Researcher: The target is 16S rRNA (guanine(966)-N(2))-methyltransferase RsmD, from the Terrabacteria group.

Target sequence: MLAKGRVIAGKYRHRHLIALFDEKTRTTKDRVKEAIFSAVGDYINGKTVLDLFAGTGALGIEAISRGAAHGIFCENDSKTYDVLTGNLQMIEEPYNLYFEDYKSALAKIKPNSVSIVIIDPPYRYDIDEIINNVFKAKILTNSYTLVLETDKEYAGVINNAKIKKYKYGLTHVTIIRGEL

Starting minibinder: MTLAEFKELAHAILRELVARGVAFGNRVRDESGGKDEEAGDRAFAFLKRVFERFEAVAERIKRRLRRHEHHHQ

The predicted pose of the binder on its target:
């Protein structure tokens, strides 16, 4: 049912988060979180982060803790969204919540406003389709970073972007840094 | 109270339970200087029990409301 998570570093370091135990989506392991945000580095400071498949908010909250100035969280499952909302009560920085599917949320996000998109979808989703929809929504700033957490290696190609790939057990992490 | 109205109430209660639990767990941690993992674990265990009881009660009420609405169609 409920599980305990935590913020790894930054302003909210060691703060507790609540995760859903019966949910197949797990809270990102501490090691994977550290790898992601080490790779993103100082770029995160002052930026707007979109957690497109937020779950209980573990990744988006970590981004805010490490210096993101604004968070946007999308979650379509009502119970998971309730937990996400509760976890966000401790966050002082501005954030927006979208209780809807990711495509609907993308349509509502202000153009040219998001610098970092975290994409940790349920495994049934086609990652290439999600990325295409993100670009089509025109929400990215000129300089952007996409963070993919998937169960398969990302094999796509994106113009004007550098792609770094990491693997931790069965988890694949892909950091895409590009310019529009 | 309709099934739909109860569902909205149940969501509001769940959000509040999580928010209170996060706040309480972090307060316990802060008061111990961040060094008492066992106090945090006890706070979480209590929250887990409350959540499970709430879910069980909420499901029972939803089933009752579902049956009532069926019989009065």
């Amino acid at each position: 049912m409920l599980a305990k998570g935590r913020v790894i570093a930054g302003k909210y370091r060691h703060r507790h988060l609540i995760a859903l135990f019966d949910e197949k989506t797990r809270t990102t392991k501490d090691r994977v979180k550290e790898a992601i945000f080490s790779a993103v580095g100082d770029y995160i400071n002052g930026k707007t982060v979109l957690d497109l498949f937020a779950g209980t908010g573990a990744l988006g909250i970590e981004a805010i803790s490490r210096g993101a100035a604004h968070g946007i969280f999308c979650e379509n499952d009502s119970k998971t969204y309730d937990v996400l909302t509760g976890n966000l009560q401790m966050i002082e920085e501005p954030y927006n919540l979208y209780f809807e599917d990711y495509k609907s949320a993308l349509a509502k996000i202000k153009p040219n406003s998001v610098s970092i998109v975290i994409i940790d979808p349920p495994y049934r989703y086609d990652i290439d389709e999600i990325i295409n929809n993100v670009f089509k929504a025109k929400i990215l700033t000129n300089s952007y970073t996409l963070v993919l957490e998937t169960d398969k290696e990302y094999a796509g190609v994106i113009n004007n972007a550098k792609i770094k790939k990491y693997k931790y057990g069965l988890t694949h992490v892909t950091i895409i840094r590009g310019e529009l | 109270m309709t099934l739909a109205e109860f569902k909205e109430l149940a969501h509001a209660i769940l959000r509040e339970l999580v928010a209170r639990g996060v706040a309480f767990g972090n307060r316990v941690r802060d008061e111990s200087g961040g060094k008492d993992e066992e106090a945090g674990d006890r706070a979480f265990a209590f929250l887990k029990r409350v959540f499970e009881r709430f879910e069980a009660v909420a499901e029972r009420i939803k089933r009752r409301l579902r049956r009532h609405e069926h019989h009065h169609q």

Modeller: All structures and effects on binding described here are computed rather than measured.

Researcher: What does p.Gly40Val do? Gly40, in the binder's second helix, has no stable contact with the target.

Modeller: Predicted binding is much stronger, and this mutant becomes the baseline. Val40 rests against target His16, which binder Phe44 now also reaches while leaving target Leu2 and Ala3. Valine probably covers a part of the histidine ring that glycine, with no side chain, leaves exposed.

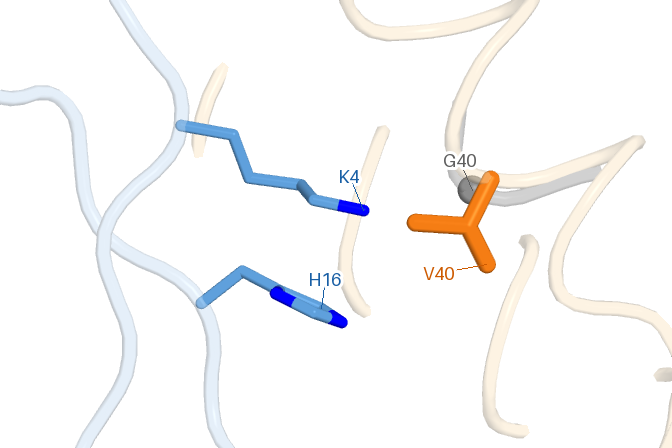
The p.Gly40Val site, with the old residue in gray, the new side chain in orange, and target Lys4 and His16 in blue. Here and below, any dashes link polar atoms that lie close in one sampled model; the discussion ignores those that don't recur across predictions.

Researcher: Along the same helix, binder Lys48 lies against target Leu2. What about p.Lys48Glu?

Modeller: It ranks lower, so Lys48 stays. Glu48 only grazes Leu2. Lysine's long hydrocarbon stem likely suits a leucine neighbor better than the shorter glutamate does.

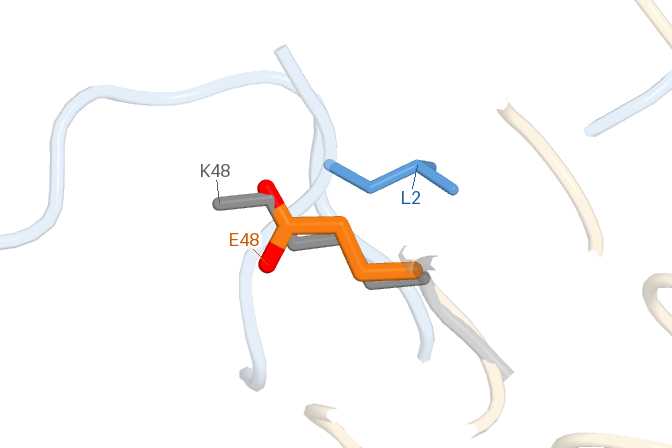
The p.Lys48Glu site beside target Leu2.

Researcher: In the first helix, binder Val18 touches target Val83 and Gly86, and binder Ala19 touches target Gln89. How does p.Val18Leu/p.Ala19Leu fare?

Modeller: It comes out far behind in the prediction and is dropped. The binder cannot be placed reliably, so its new contacts are unknown. The target helix may be too close for larger side chains, though neither mutation can be blamed individually.

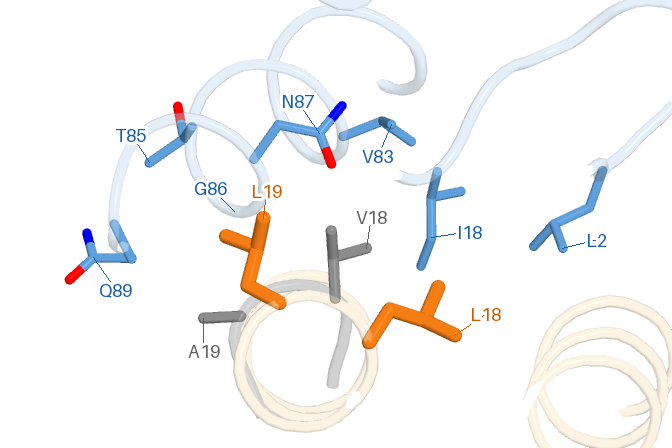
The p.Val18Leu/p.Ala19Leu mutant laid onto the baseline pose, near target Ile18, Val83, Gly86 and Gln89.

Researcher: Back at binder Val40, which leans on target His16, what happens with p.Val40Asn?

Modeller: The calculation disfavors it, and valine remains. Asn40 gives up His16 and hydrogen bonds to target Lys4 instead. Nonpolar contact with the ring appears to be worth more here than that polar bond.

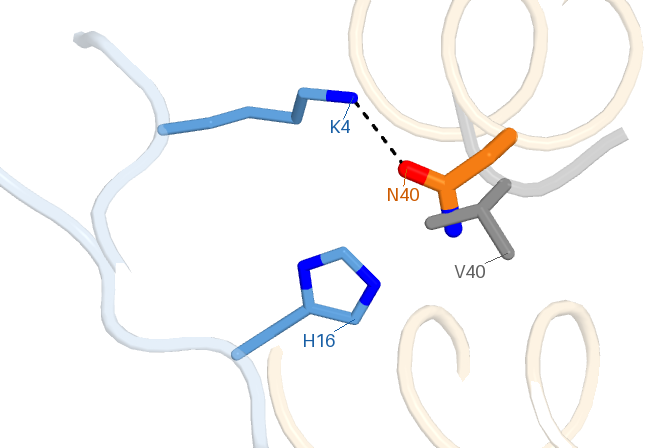
The p.Val40Asn site with target Lys4 and His16.

Researcher: Next door, binder Asp41 forms a salt bridge with target Lys4. What does p.Asp41Leu give?

Modeller: Much weaker predicted binding, so the baseline keeps Asp41. Leu41 hardly reaches Lys4 and has no charge to pair with it. The lost salt bridge is the likely cost, which suggests that adjacent positions can need quite different chemistry.

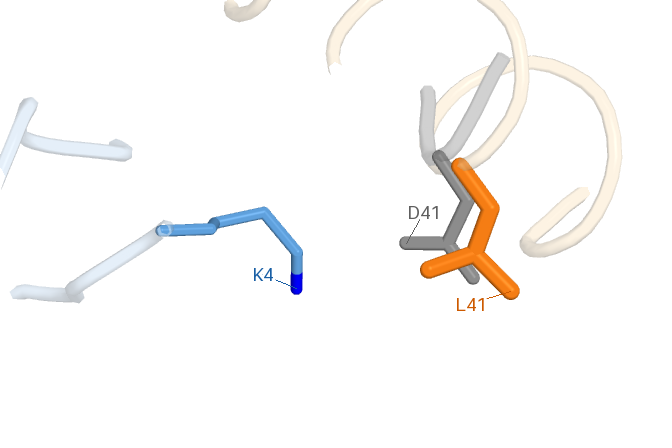
The p.Asp41Leu site next to target Lys4.

Researcher: Binder Asn26, in the first helix, contacts target Arg15 and His16 and hydrogen bonds to the His16 backbone. And p.Asn26Gln?

Modeller: That mutant ranks far lower and is set aside. Gln26 still touches target Arg15, but the backbone bond disappears, as does the salt bridge from binder Asp30 to that arginine. One extra methylene probably carries the amide beyond its bonding position.

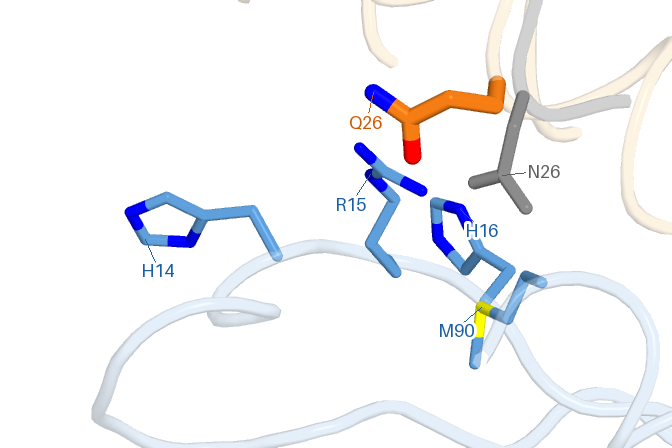
The p.Asn26Gln site among target His14, Arg15, His16 and Met90.

Researcher: The binder's own Arg15, also in the first helix, touches target Thr85 and forms a salt bridge with target Asp82. What follows from p.Arg15Asp?

Modeller: It is strongly disfavored by the calculation, and arginine stays. No trustworthy arrangement of the complex emerges. Presumably the reversed charge turns attraction to Asp82 into repulsion, and the shorter side chain also loses reach.

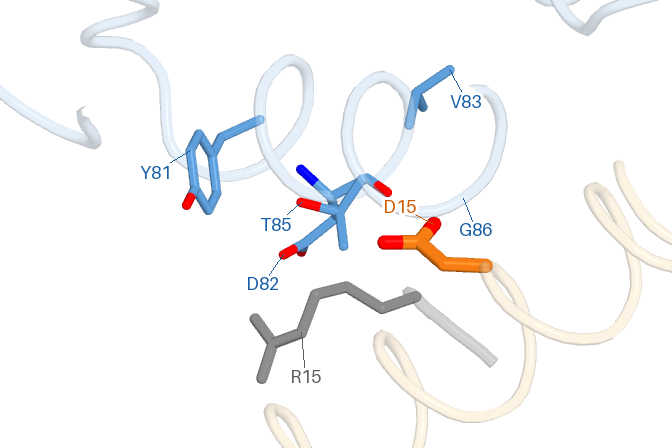
The p.Arg15Asp mutant laid onto the baseline pose, near target Tyr81, Asp82 and Thr85.

Researcher: How about p.Asp30Pro, at the binder aspartate that pairs with target Arg15?

Modeller: Predicted binding is far weaker, so Asp30 is retained. The binder's placement is again uncertain. Proline removes the negative charge and lacks the backbone hydrogen that helps hold a helix together, and either could account for the loss.

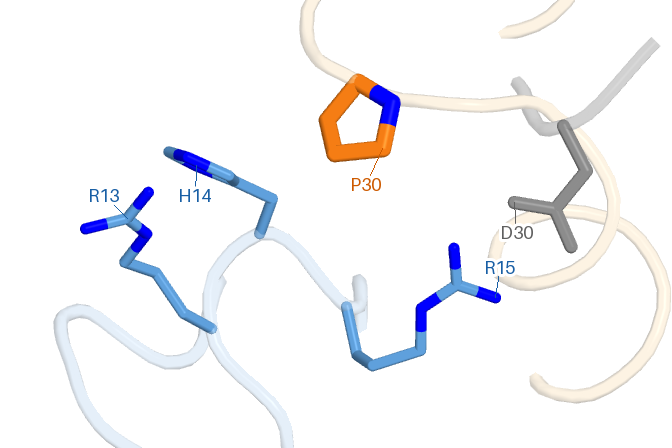
The p.Asp30Pro mutant laid onto the baseline pose, with target Arg13, His14 and Arg15.

Researcher: In the second helix, binder Val40 meets target His16, and binder Phe51 meets target Leu2 and Ile18. Where does p.Val40Ala/p.Phe51Tyr rank?

Modeller: Lower than the baseline, and neither mutation is kept. Ala40 only brushes His16, while Tyr51 holds Leu2 but loses Ile18. Alanine may be too small, or the tyrosine hydroxyl may suit its nonpolar surroundings poorly. This pair cannot separate the two effects.

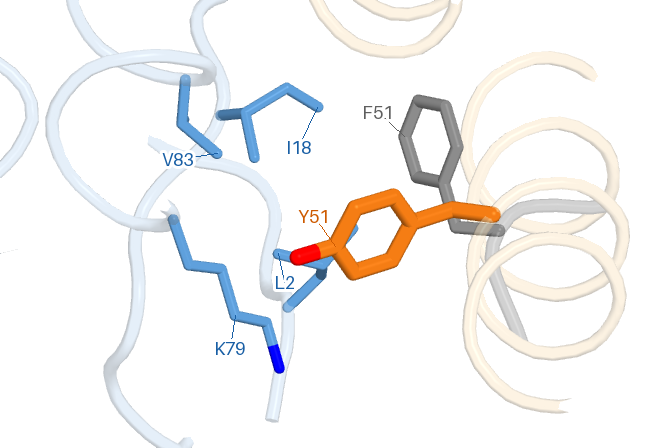
The p.Phe51Tyr site with target Leu2, Ile18, Lys79 and Val83.

Researcher: Binder Val22, in the first helix, sits against target Ile18. What is the effect of p.Val22Met?

Modeller: The mutant falls far behind in the prediction, leaving Val22 in place. There is no dependable model of its contacts. My inference is that the long methionine crowds a space that accommodates a compact valine.

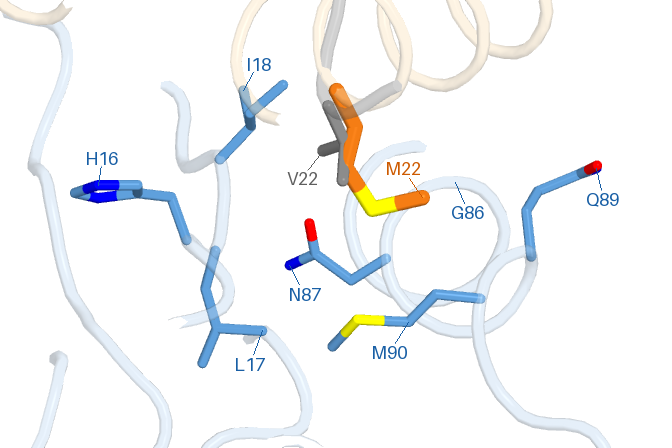
The p.Val22Met site near target Leu17, Ile18, Asn87 and Met90.

Researcher: Returning to binder Asn26, with its backbone bond to target His16 and contact with target Arg15, what does p.Asn26Ser do?

Modeller: Predicted binding is weaker, so asparagine stays. Ser26 preserves the hydrogen bond but loses the snug fit against Arg15 and His16. Together with the larger drop for glutamine, this suggests that both the bond and the fit matter, and asparagine has the length to supply both.

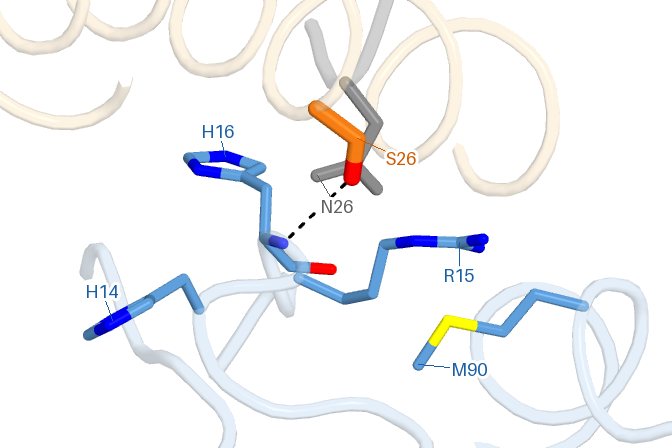
The p.Asn26Ser site among target His14, Arg15, His16 and Met90.

Researcher: Binder Glu55, in the second helix, lies along target Lys79 and forms a salt bridge with it. What about p.Glu55Asp?

Modeller: The ranking is essentially unchanged, and the baseline keeps Glu55. Asp55 makes less side-chain contact but maintains the salt bridge, so length seems to matter little while the charges still pair.

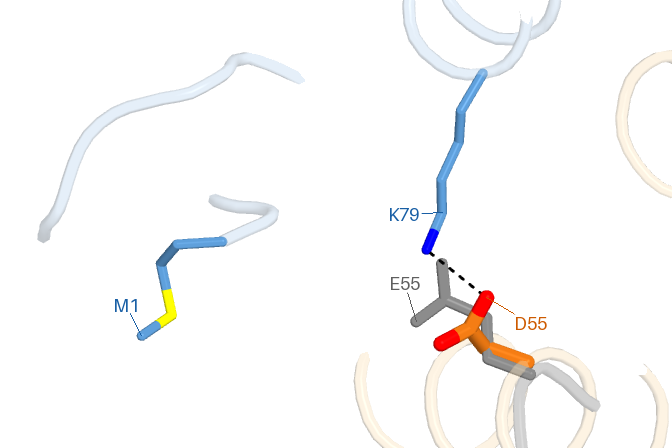
The p.Glu55Asp site with target Met1 and Lys79.

Researcher: How does p.Phe51Ile compare, replacing the binder ring that touches target Leu2 and Ile18?

Modeller: It ranks higher and becomes the baseline. Ile51 keeps only Leu2, but contacts shift elsewhere. Binder Val22 moves from target Ile18 to Leu17, binder Phe44 also reaches Leu17, and binder Val40 gains target Lys4, while binder His11 loses target Ser78. A smaller nonpolar side chain may let the helices settle better against the target's strands, since the local contacts alone do not explain the gain.

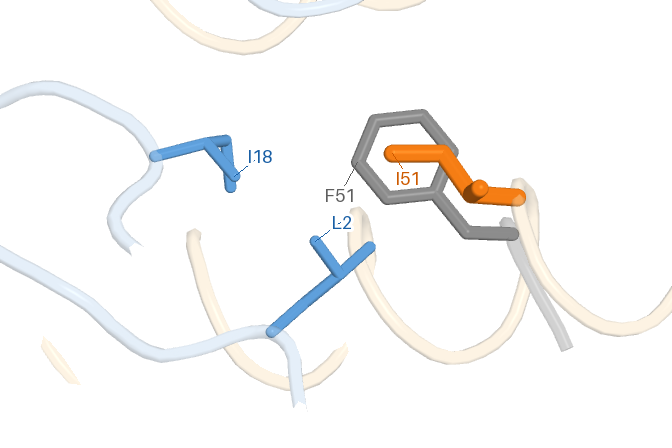
The p.Phe51Ile site beside target Leu2 and Ile18.

Researcher: Binder Arg29, in the first helix, touches target His14 and His16 and sits near the positive charge of target Arg15. What happens with p.Arg29Asp?

Modeller: Predicted binding is about the same, so the baseline stands. Asp29 touches and hydrogen bonds to His16, but leaves His14. The new bond and the relief of repulsion may roughly offset that lost contact.

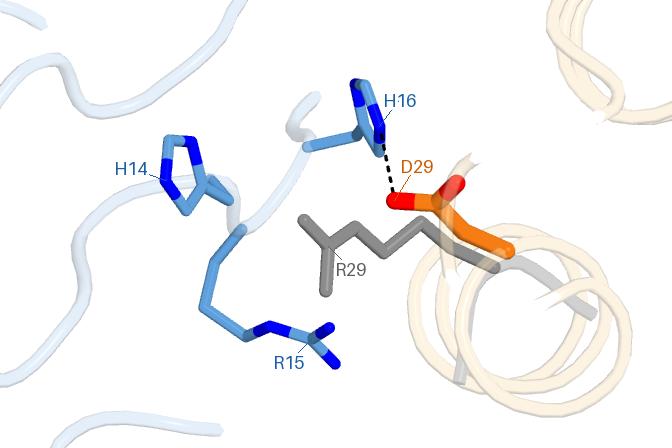
The p.Arg29Asp site with target His14, Arg15 and His16.

Researcher: And p.Gly25Leu/p.Arg29Asp? Binder Gly25 has no steady partner, and lies one helical turn from Arg29 and its contacts with the two target histidines.

Modeller: The pair comes out ahead in the prediction, and both mutations are carried forward. Leu25 lies against target His16, and Asp29 again hydrogen bonds to it. Binder Phe44 shifts from target His16 and Leu17 to Leu2 and Ala3, and binder Val18 gains target Ile18. Since p.Arg29Asp alone is neutral, leucine probably supplies the gain by covering more of His16, though it may need Asp29 beside it.

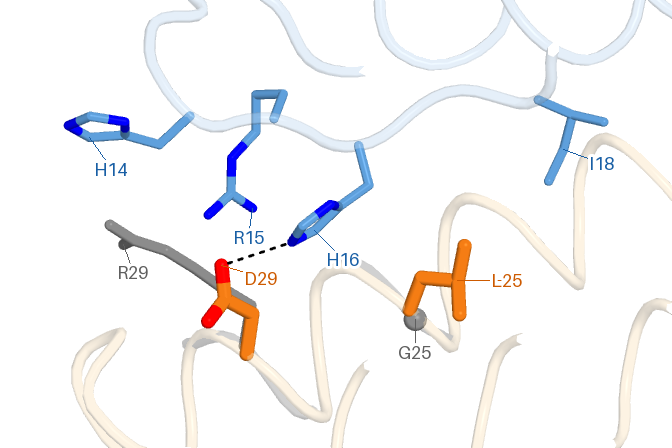
The p.Gly25Leu/p.Arg29Asp sites with target His14, Arg15, His16 and Ile18.

Researcher: Which design ranks highest overall?

Modeller: The one carrying p.Gly25Leu/p.Arg29Asp/p.Gly40Val/p.Phe51Ile. Its predicted binding is much stronger than that of the starting design, and its interface is modelled with confidence.

Final sequence: MTLAEFKELAHAILRELVARGVAFLNRVDDESGGKDEEAVDRAFAFLKRVIERFEAVAERIKRRLRRHEHHHQ

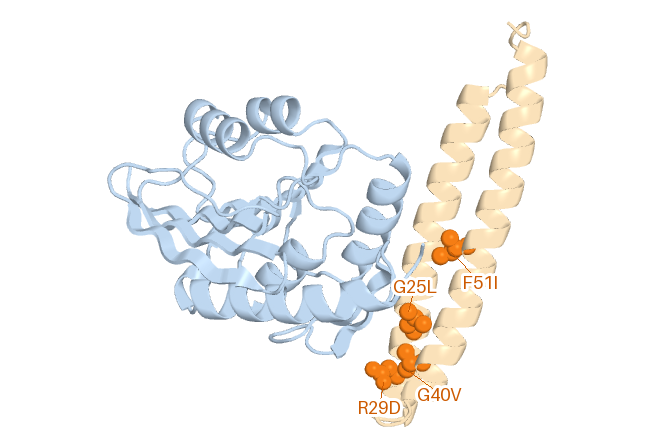
The whole final complex, with the target in pale blue, the binder in pale orange, and side chains that differ from the start as orange spheres.

Researcher: What does this target want from a binder?

Modeller: The predictions favor nonpolar cover for target His16, from binder Val40 and Leu25, with binder Asn26 bonding to its backbone. They also favor complementary charges: binder Arg15 with target Asp82, binder Asp30 with target Arg15, and binder Asp41 with target Lys4. Either acidic residue serves at binder position 55, opposite target Lys79, while position 29 tolerates arginine or aspartate. Beside target Leu2, the calculation prefers isoleucine to phenylalanine at binder position 51, and lysine to glutamate at 48.

On the binder, the predictions disfavor a tiny or polar residue at 40, a longer or shorter replacement for Asn26, proline at 30, and loss of the charge pairs at 15 and 41. They also favor keeping the first helix compact at Val18, Ala19 and Val22, where both bulkier mutants rank far lower.